User: A lone histidine sits among charged residues in a helical patch on my target, a Tautonia signal transduction protein containing a histidine kinase dimerisation/phosphoacceptor domain. What does a nanobody need there?

Target sequence: MTGPNHVREMVHDLRNRLTAIASAAIAIRKSNFDPELSEEMVEIIRNTIDRATETLNGLSQEYPGEER

Starting nanobody: QVQLQESGGGLVQAGGSLRLSCAASGTTYLIVATGWYRQAPGKERELVAGINNFGRTDYADSVKSRFTISRDNAKNTVYLQMNSLKPEDTAVYYCAADVLSRNLRRYWGQGTQVTVSS

The two are predicted to dock like this:
């Protein structure tokens, strides 16, 4: 699972996680900040950021010289 | 749960066109992105095109300008318009949806065969 297709698909997956975070934030606003929905969406945002961070950390270990 | 159903595959001559459809159904879901992947015999599956729920699209270099991904929100359907088809586009095409519920999960369709004859 290495090579250019692997990196492209990891970037795609990371971008989808960013989209999910944005979607959760929009859901909070569309609910007019409903307390129960807002708490649920904030937890989803936190968990999604954690998963994205794990992916980024793995990528940095796998490709330490490719930041250029 | 989310179910994805692909359609529109088939046999077509080189230079021809096909339009693939990926219809999503299920009880409760938020689809944040949908992608088309393909896998030719003996090769690894690769991302061909993707679209997110904000309309941003992405394409593999090998299909840019020939393939167009689009979405019809009213029908919960994502399309892949494939023009100027080449024999190297022959593959099983899968749609995949990234769905947000309690977490972000990817669901796959069963695939549809596209065969491009020379």
């Amino acid at each position: 699972m290495t090579g250019p297709n692997h990196v492209r698909e990891m970037v795609h997956d990371l971008r989808n996680r960013l989209t999910a975070i944005a979607s959760a934030a929009i859901a909070i606003r569309k609910s007019n900040f409903d307390p129960e929905l807002s708490e649920e969406m904030v937890e989803i945002i936190r968990n999604t950021i954690d998963r994205a961070t794990e992916t980024l950390n793995g990528l940095s270990q796998e490709y330490p010289g490719e930041e250029r | 749960q989310v179910q994805l159903q692909e359609s529109g595959g088939g046999l077509v001559q080189a230079g021809g066109s096909l339009r693939l459809s990926c219809a999503a159904s299920g009880t409760t879901y938020l689809i944040v992105a949908t992608g088309w992947y393909r896998q030719a015999p003996g090769k690894e599956r690769e991302l061909v095109a993707g679209i997110n729920n904000f309309g941003r699209t992405d394409y593999a270099d090998s299909v840019k300008s020939r393939f167009t991904i689009s979405r019809d929100n009213a029908k919960n359907t994502v399309y892949l318009q494939m023009n100027s088809l080449k024999p190297e586009d022959t593959a099983v095409y899968y749609c995949a949806a990234d769905v947000l519920s309690r977490n972000l999960r990817r669901y796959w369709g069963q695939g549809t065969q596209v065969t491009v004859s020379s």

Advisor: That histidine, H12, lies against the binder's framework residue L47, while the CDR loops reach along the helical surface. All structures and binding changes here are computed, and none is measured.

User: The binder's D58, in CDR2, forms a salt bridge with target R8. Would D58->W make the binder better?

Advisor: Probably not; predicted binding is worse. No reliable pose emerges, but a neutral indole cannot replace the charge pair, which may explain the loss. The starting design remains the current lead.

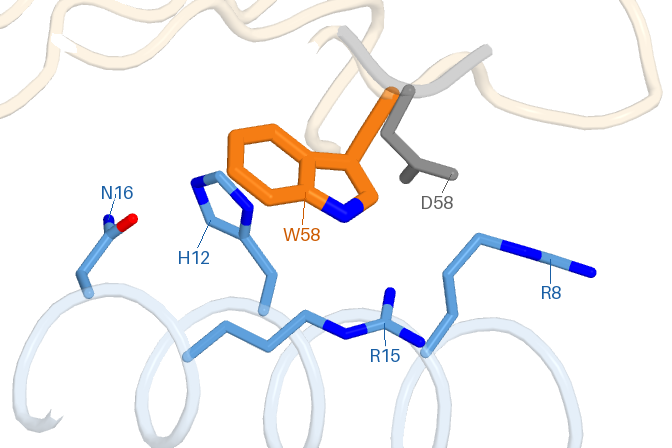
D58->W near target R8, H12, R15 and N16, with the old side chain gray, the new one orange and target residues blue. These views use one predicted model apiece and draw its polar contacts as dashes; the discussion ignores those that don't recur across predictions.

User: L100 in CDR3 rests against target A20 and I44. How does L100->F alter the interaction?

Advisor: The predicted interaction is greatly diminished, and the binder's placement becomes uncertain. Phenylalanine is also hydrophobic, so the likely problem is fitting a rigid ring where leucine sits.

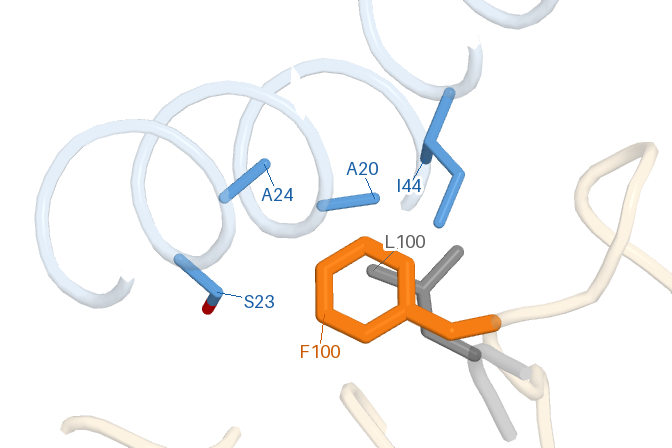
L100->F beside target A20, S23, A24 and I44.

User: In CDR3, D98 packs against and hydrogen-bonds to target N16, and R106 pairs with target D13. Weaker or stronger with D98->N and R106->S?

Advisor: Weaker, by prediction, with no dependable structure. Serine gives up the salt bridge and asparagine changes the hydrogen-bonding options, but their effects cannot be separated here.

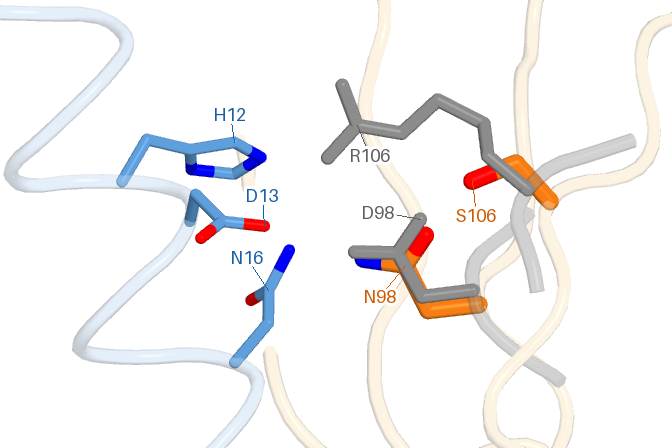
D98->N and R106->S near target H12, D13 and N16.

User: What is the expected outcome of R106->E alone, reversing the charge that pairs with target D13?

Advisor: Probably much diminished binding. The geometry is unresolved, but an acid facing D13 would turn attraction into repulsion. Both designs that remove this arginine suffer, suggesting its salt bridge matters.

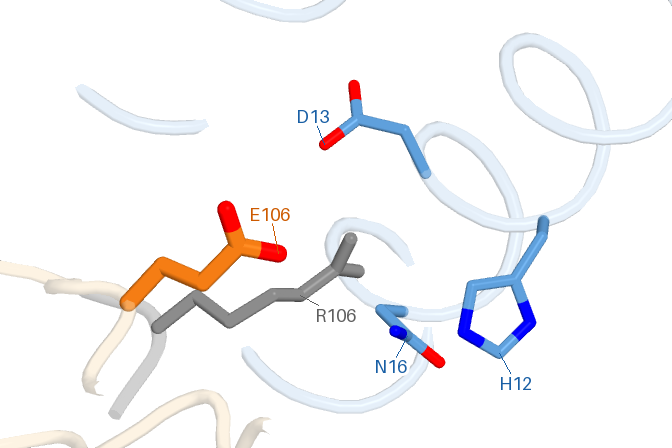
R106->E near target H12, D13 and N16.

User: V32 in CDR1 touches target A20, and L104 in CDR3 touches target R17 and A20. Tell me whether V32->A with L104->I improves affinity.

Advisor: No, predicted affinity drops, and the new contacts cannot be trusted. Alanine may leave a gap over A20, or isoleucine's branching near the backbone may strain CDR3; either edit could be responsible.

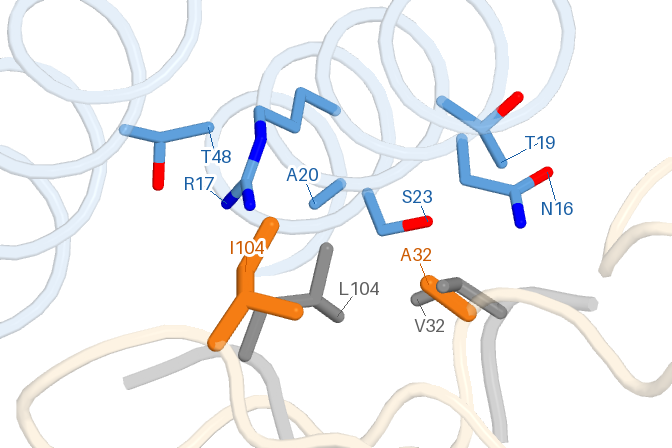
V32->A and L104->I around target R17, T19, A20 and T48.

User: N53 in CDR2 hydrogen-bonds to target S23. Would N53->L make the binder better?

Advisor: Probably not; modelled binding looks about the same. Leucine only grazes target T19 and S23, so the lost hydrogen bond seems to contribute little. The edit is not kept.

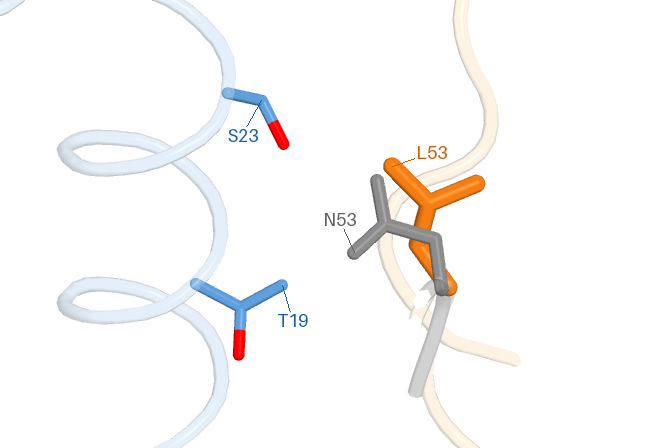
N53->L beside target T19 and S23.

User: A33 in CDR1 sits against target N16. How does the interaction change with A33->Y plus N53->S, which shortens the partner of target S23?

Advisor: It is predicted to diminish, and no clear arrangement emerges. Since binder position 53 tolerates leucine, crowding by tyrosine is the likelier cause, though this pair does not isolate it.

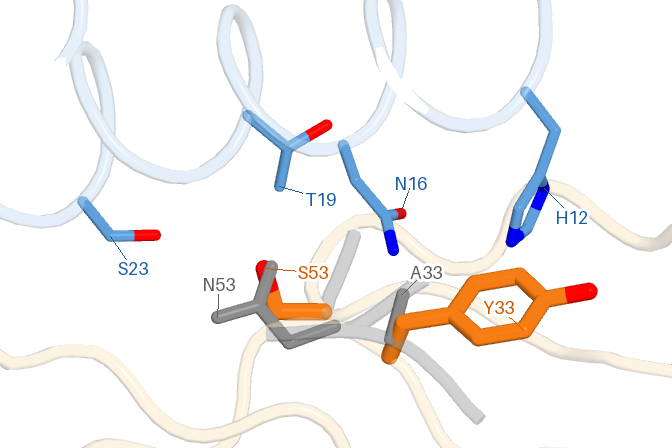
A33->Y and N53->S near target H12, N16, T19 and S23.

User: N52 in CDR2 lies against target T19 and hydrogen-bonds to it. Weaker or stronger with N52->D?

Advisor: Neither, to judge by the prediction. Aspartate keeps both contacts, probably because it matches asparagine's shape, and binder R56 gains a hydrogen bond to T19. That brings no clear benefit, so the current lead stands.

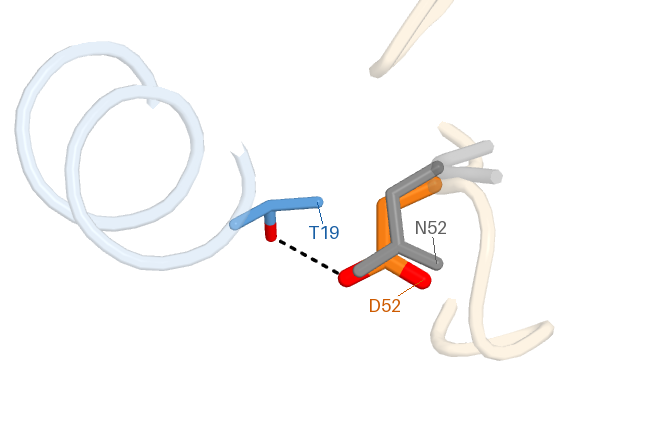
N52->D beside target T19.

User: What is the expected outcome of N52->H, at that same contact with target T19?

Advisor: Probably far poorer binding. The binder cannot be placed with confidence. Given that aspartate is tolerated, the imidazole ring may be too large to preserve the close hydrogen bond.

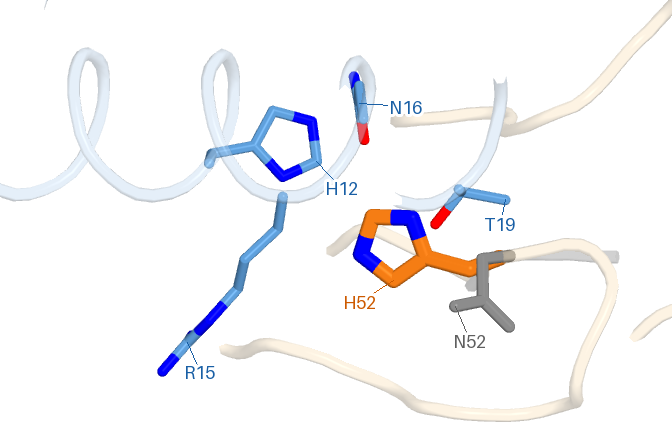
N52->H among target H12, R15, N16 and T19.

User: Back to the binder alanine against target N16: does A33->L alone improve affinity?

Advisor: No, computed affinity falls sharply, leaving no credible pose to inspect. Together with the tyrosine design, this suggests room for little more than a methyl group.

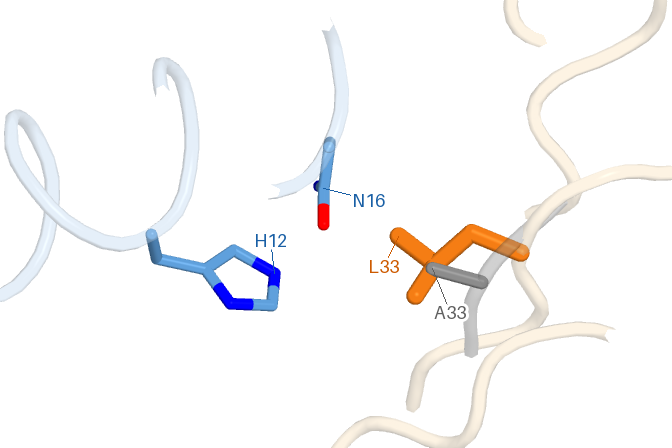
A33->L beside target H12 and N16.

User: L30 in CDR1 only brushes target S23, and Y59 in CDR2 only brushes target R8. Would L30->G with Y59->E make the binder better?

Advisor: Probably, yes; predicted binding improves, and this design becomes the current lead. Neither new residue holds a steady target contact. However, binder Y29 now packs against target E40 and M41, and binder R102 gains a backbone hydrogen bond with target N47. Glycine may let CDR1 settle differently, or glutamate may alter the electrostatics, so neither earns sole credit.

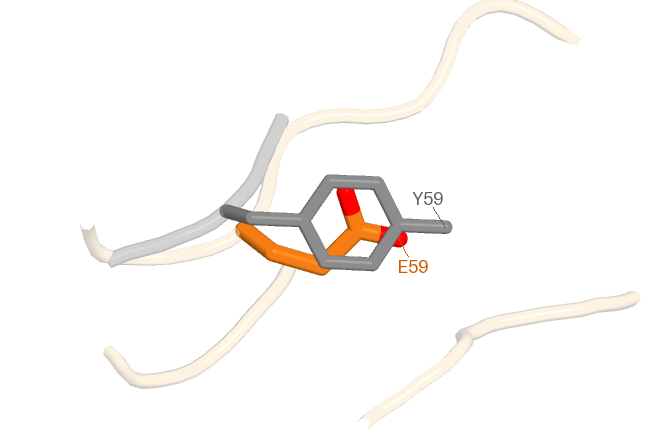
Y59->E, with no target residue close enough to draw.

User: N103 in CDR3 makes glancing contact with target N47 and R51. How does N103->D alter the current lead's interaction?

Advisor: The modelled interaction is enhanced, so the edit carries forward. Aspartate only skims target R51, while binder L100 gains packing against target A24. Attraction toward the positive R51 may help seat the loop, although no salt bridge appears.

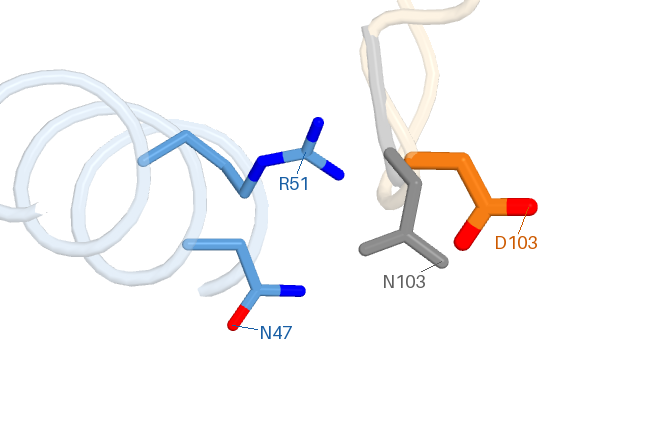
N103->D near target N47 and R51.

User: Binder V32 now touches target T19 and A20. In CDR3, R102 lies along target E40 and E43, with a salt bridge to E40 and a backbone hydrogen bond with N47. Weaker or stronger with V32->P and R102->K?

Advisor: Weaker in the prediction, so both are dropped. Proline keeps valine's contacts, but lysine retains only the backbone bond. Binder L100 loses target I44, although binder Y29 gains a hydrogen bond to target E40. Arginine's broad guanidinium group may suit the acidic patch better, but proline could also shift the loops.

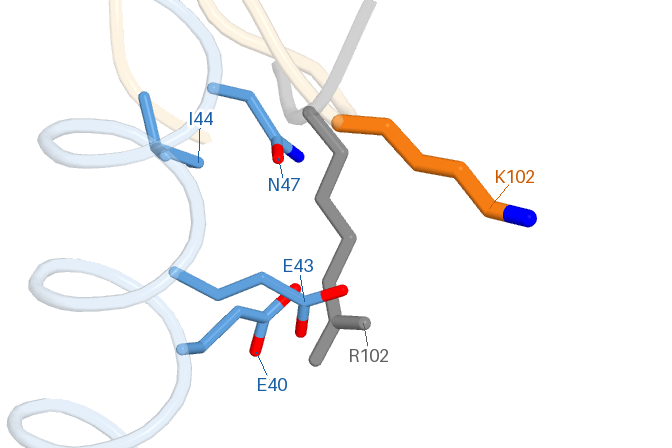
R102->K near target E40, E43, I44 and N47.

User: In the current lead, L100 nestles among target A20, S23, A24 and I44. What is the expected outcome of L100->Y?

Advisor: Probably severely diminished binding, with no well-defined complex. As with phenylalanine, an aromatic ring seems too bulky for this space.

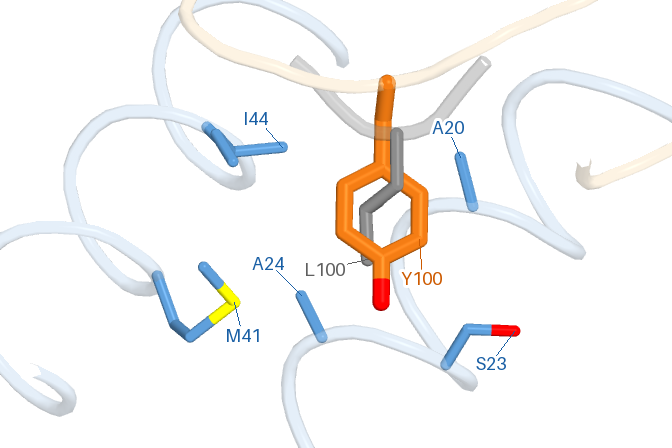
L100->Y among target A20, S23, A24, M41 and I44.

User: Binder L104 now leans on target R17 and T48. Tell me whether L104->G improves affinity.

Advisor: Yes, predicted affinity improves, making this the current lead. Glycine forms a backbone hydrogen bond with target R17, and binder R102 gains one with target R51. Removing the side chain plausibly lets the loop bend closer, a freedom the earlier isoleucine would not offer.

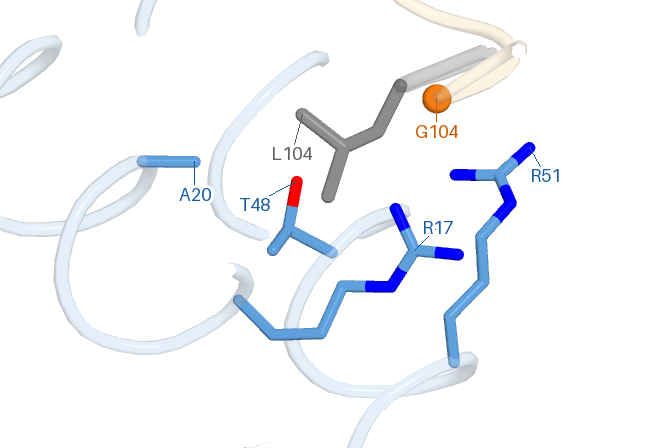
L104->G near target R17, A20, T48 and R51.

User: S101 in CDR3 scarcely reaches target I44, while binder R102 engages target E40, E43, N47 and R51. Would S101->W with R102->W make the binder better?

Advisor: Probably not; predicted binding is far worse. Binder W101 still hardly meets I44, and W102 lies against target D13, N16 and R17 instead. Binder Y29 loses target L37, E40 and M41, and binder D98 approaches the similarly charged D13. The two bulky rings, with the loss of arginine's charge, appear to rearrange the interface.

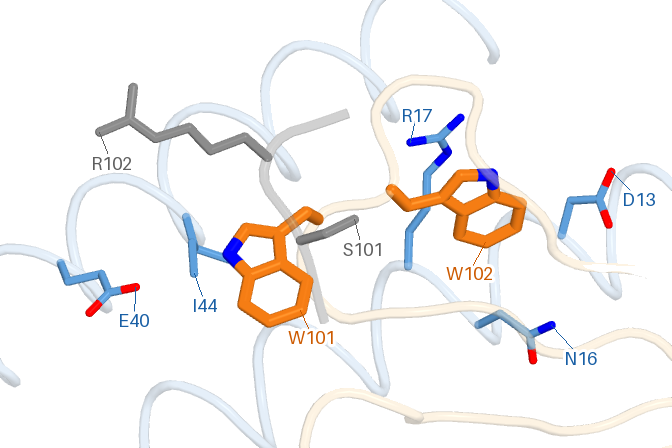
S101->W and R102->W near target D13, N16, R17, E40 and I44, with the old binder laid onto the new pose.

User: Which design comes out best overall?

Advisor: The one carrying L30->G, Y59->E, N103->D and L104->G. It is predicted to bind far better than the start, with a confidently modelled interface.

Its sequence: QVQLQESGGGLVQAGGSLRLSCAASGTTYGIVATGWYRQAPGKERELVAGINNFGRTDEADSVKSRFTISRDNAKNTVYLQMNSLKPEDTAVYYCAADVLSRDGRRYWGQGTQVTVSS

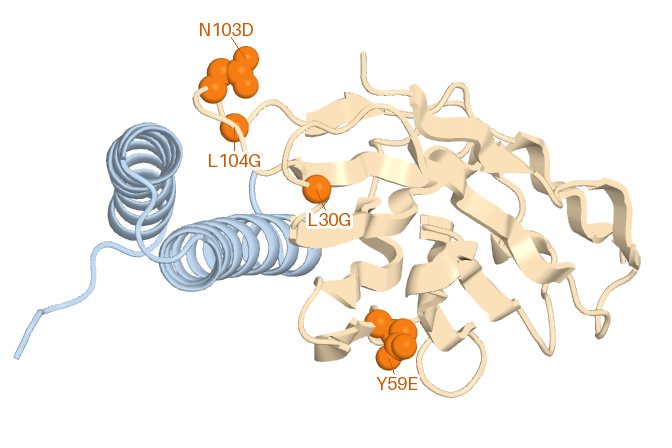
The whole final complex, with the target pale blue, the binder pale orange and side chains that differ from the start as orange spheres.

User: What does this target want from a binder?

Advisor: The predictions favor complementary charges: binder D58 opposite target R8, R106 opposite target D13, and R102 along target E40 and E43. They favor leucine at binder position 100, against target A20, S23, A24 and I44, a small residue at 33, and a compact hydrogen-bonding one, asparagine or aspartate, at 52. Position 53 seems more forgiving.

Further packing comes from binder V32 against target T19 and A20, Y29 against target L37, E40 and M41, F54 against target T19, A22 and I26, and L47 against target R8, E9 and H12, though no edit tests these individually.

In CDR3, the predictions favor aspartate at 103 and glycine at 104, where backbone hydrogen bonds make the contacts. Glycine at 30 and glutamate at 59 are supported only as a pair. They disfavor aromatic rings at 100, added bulk at 33 or 52, tryptophan at 58, an acid at 106, and paired tryptophans at 101 and 102.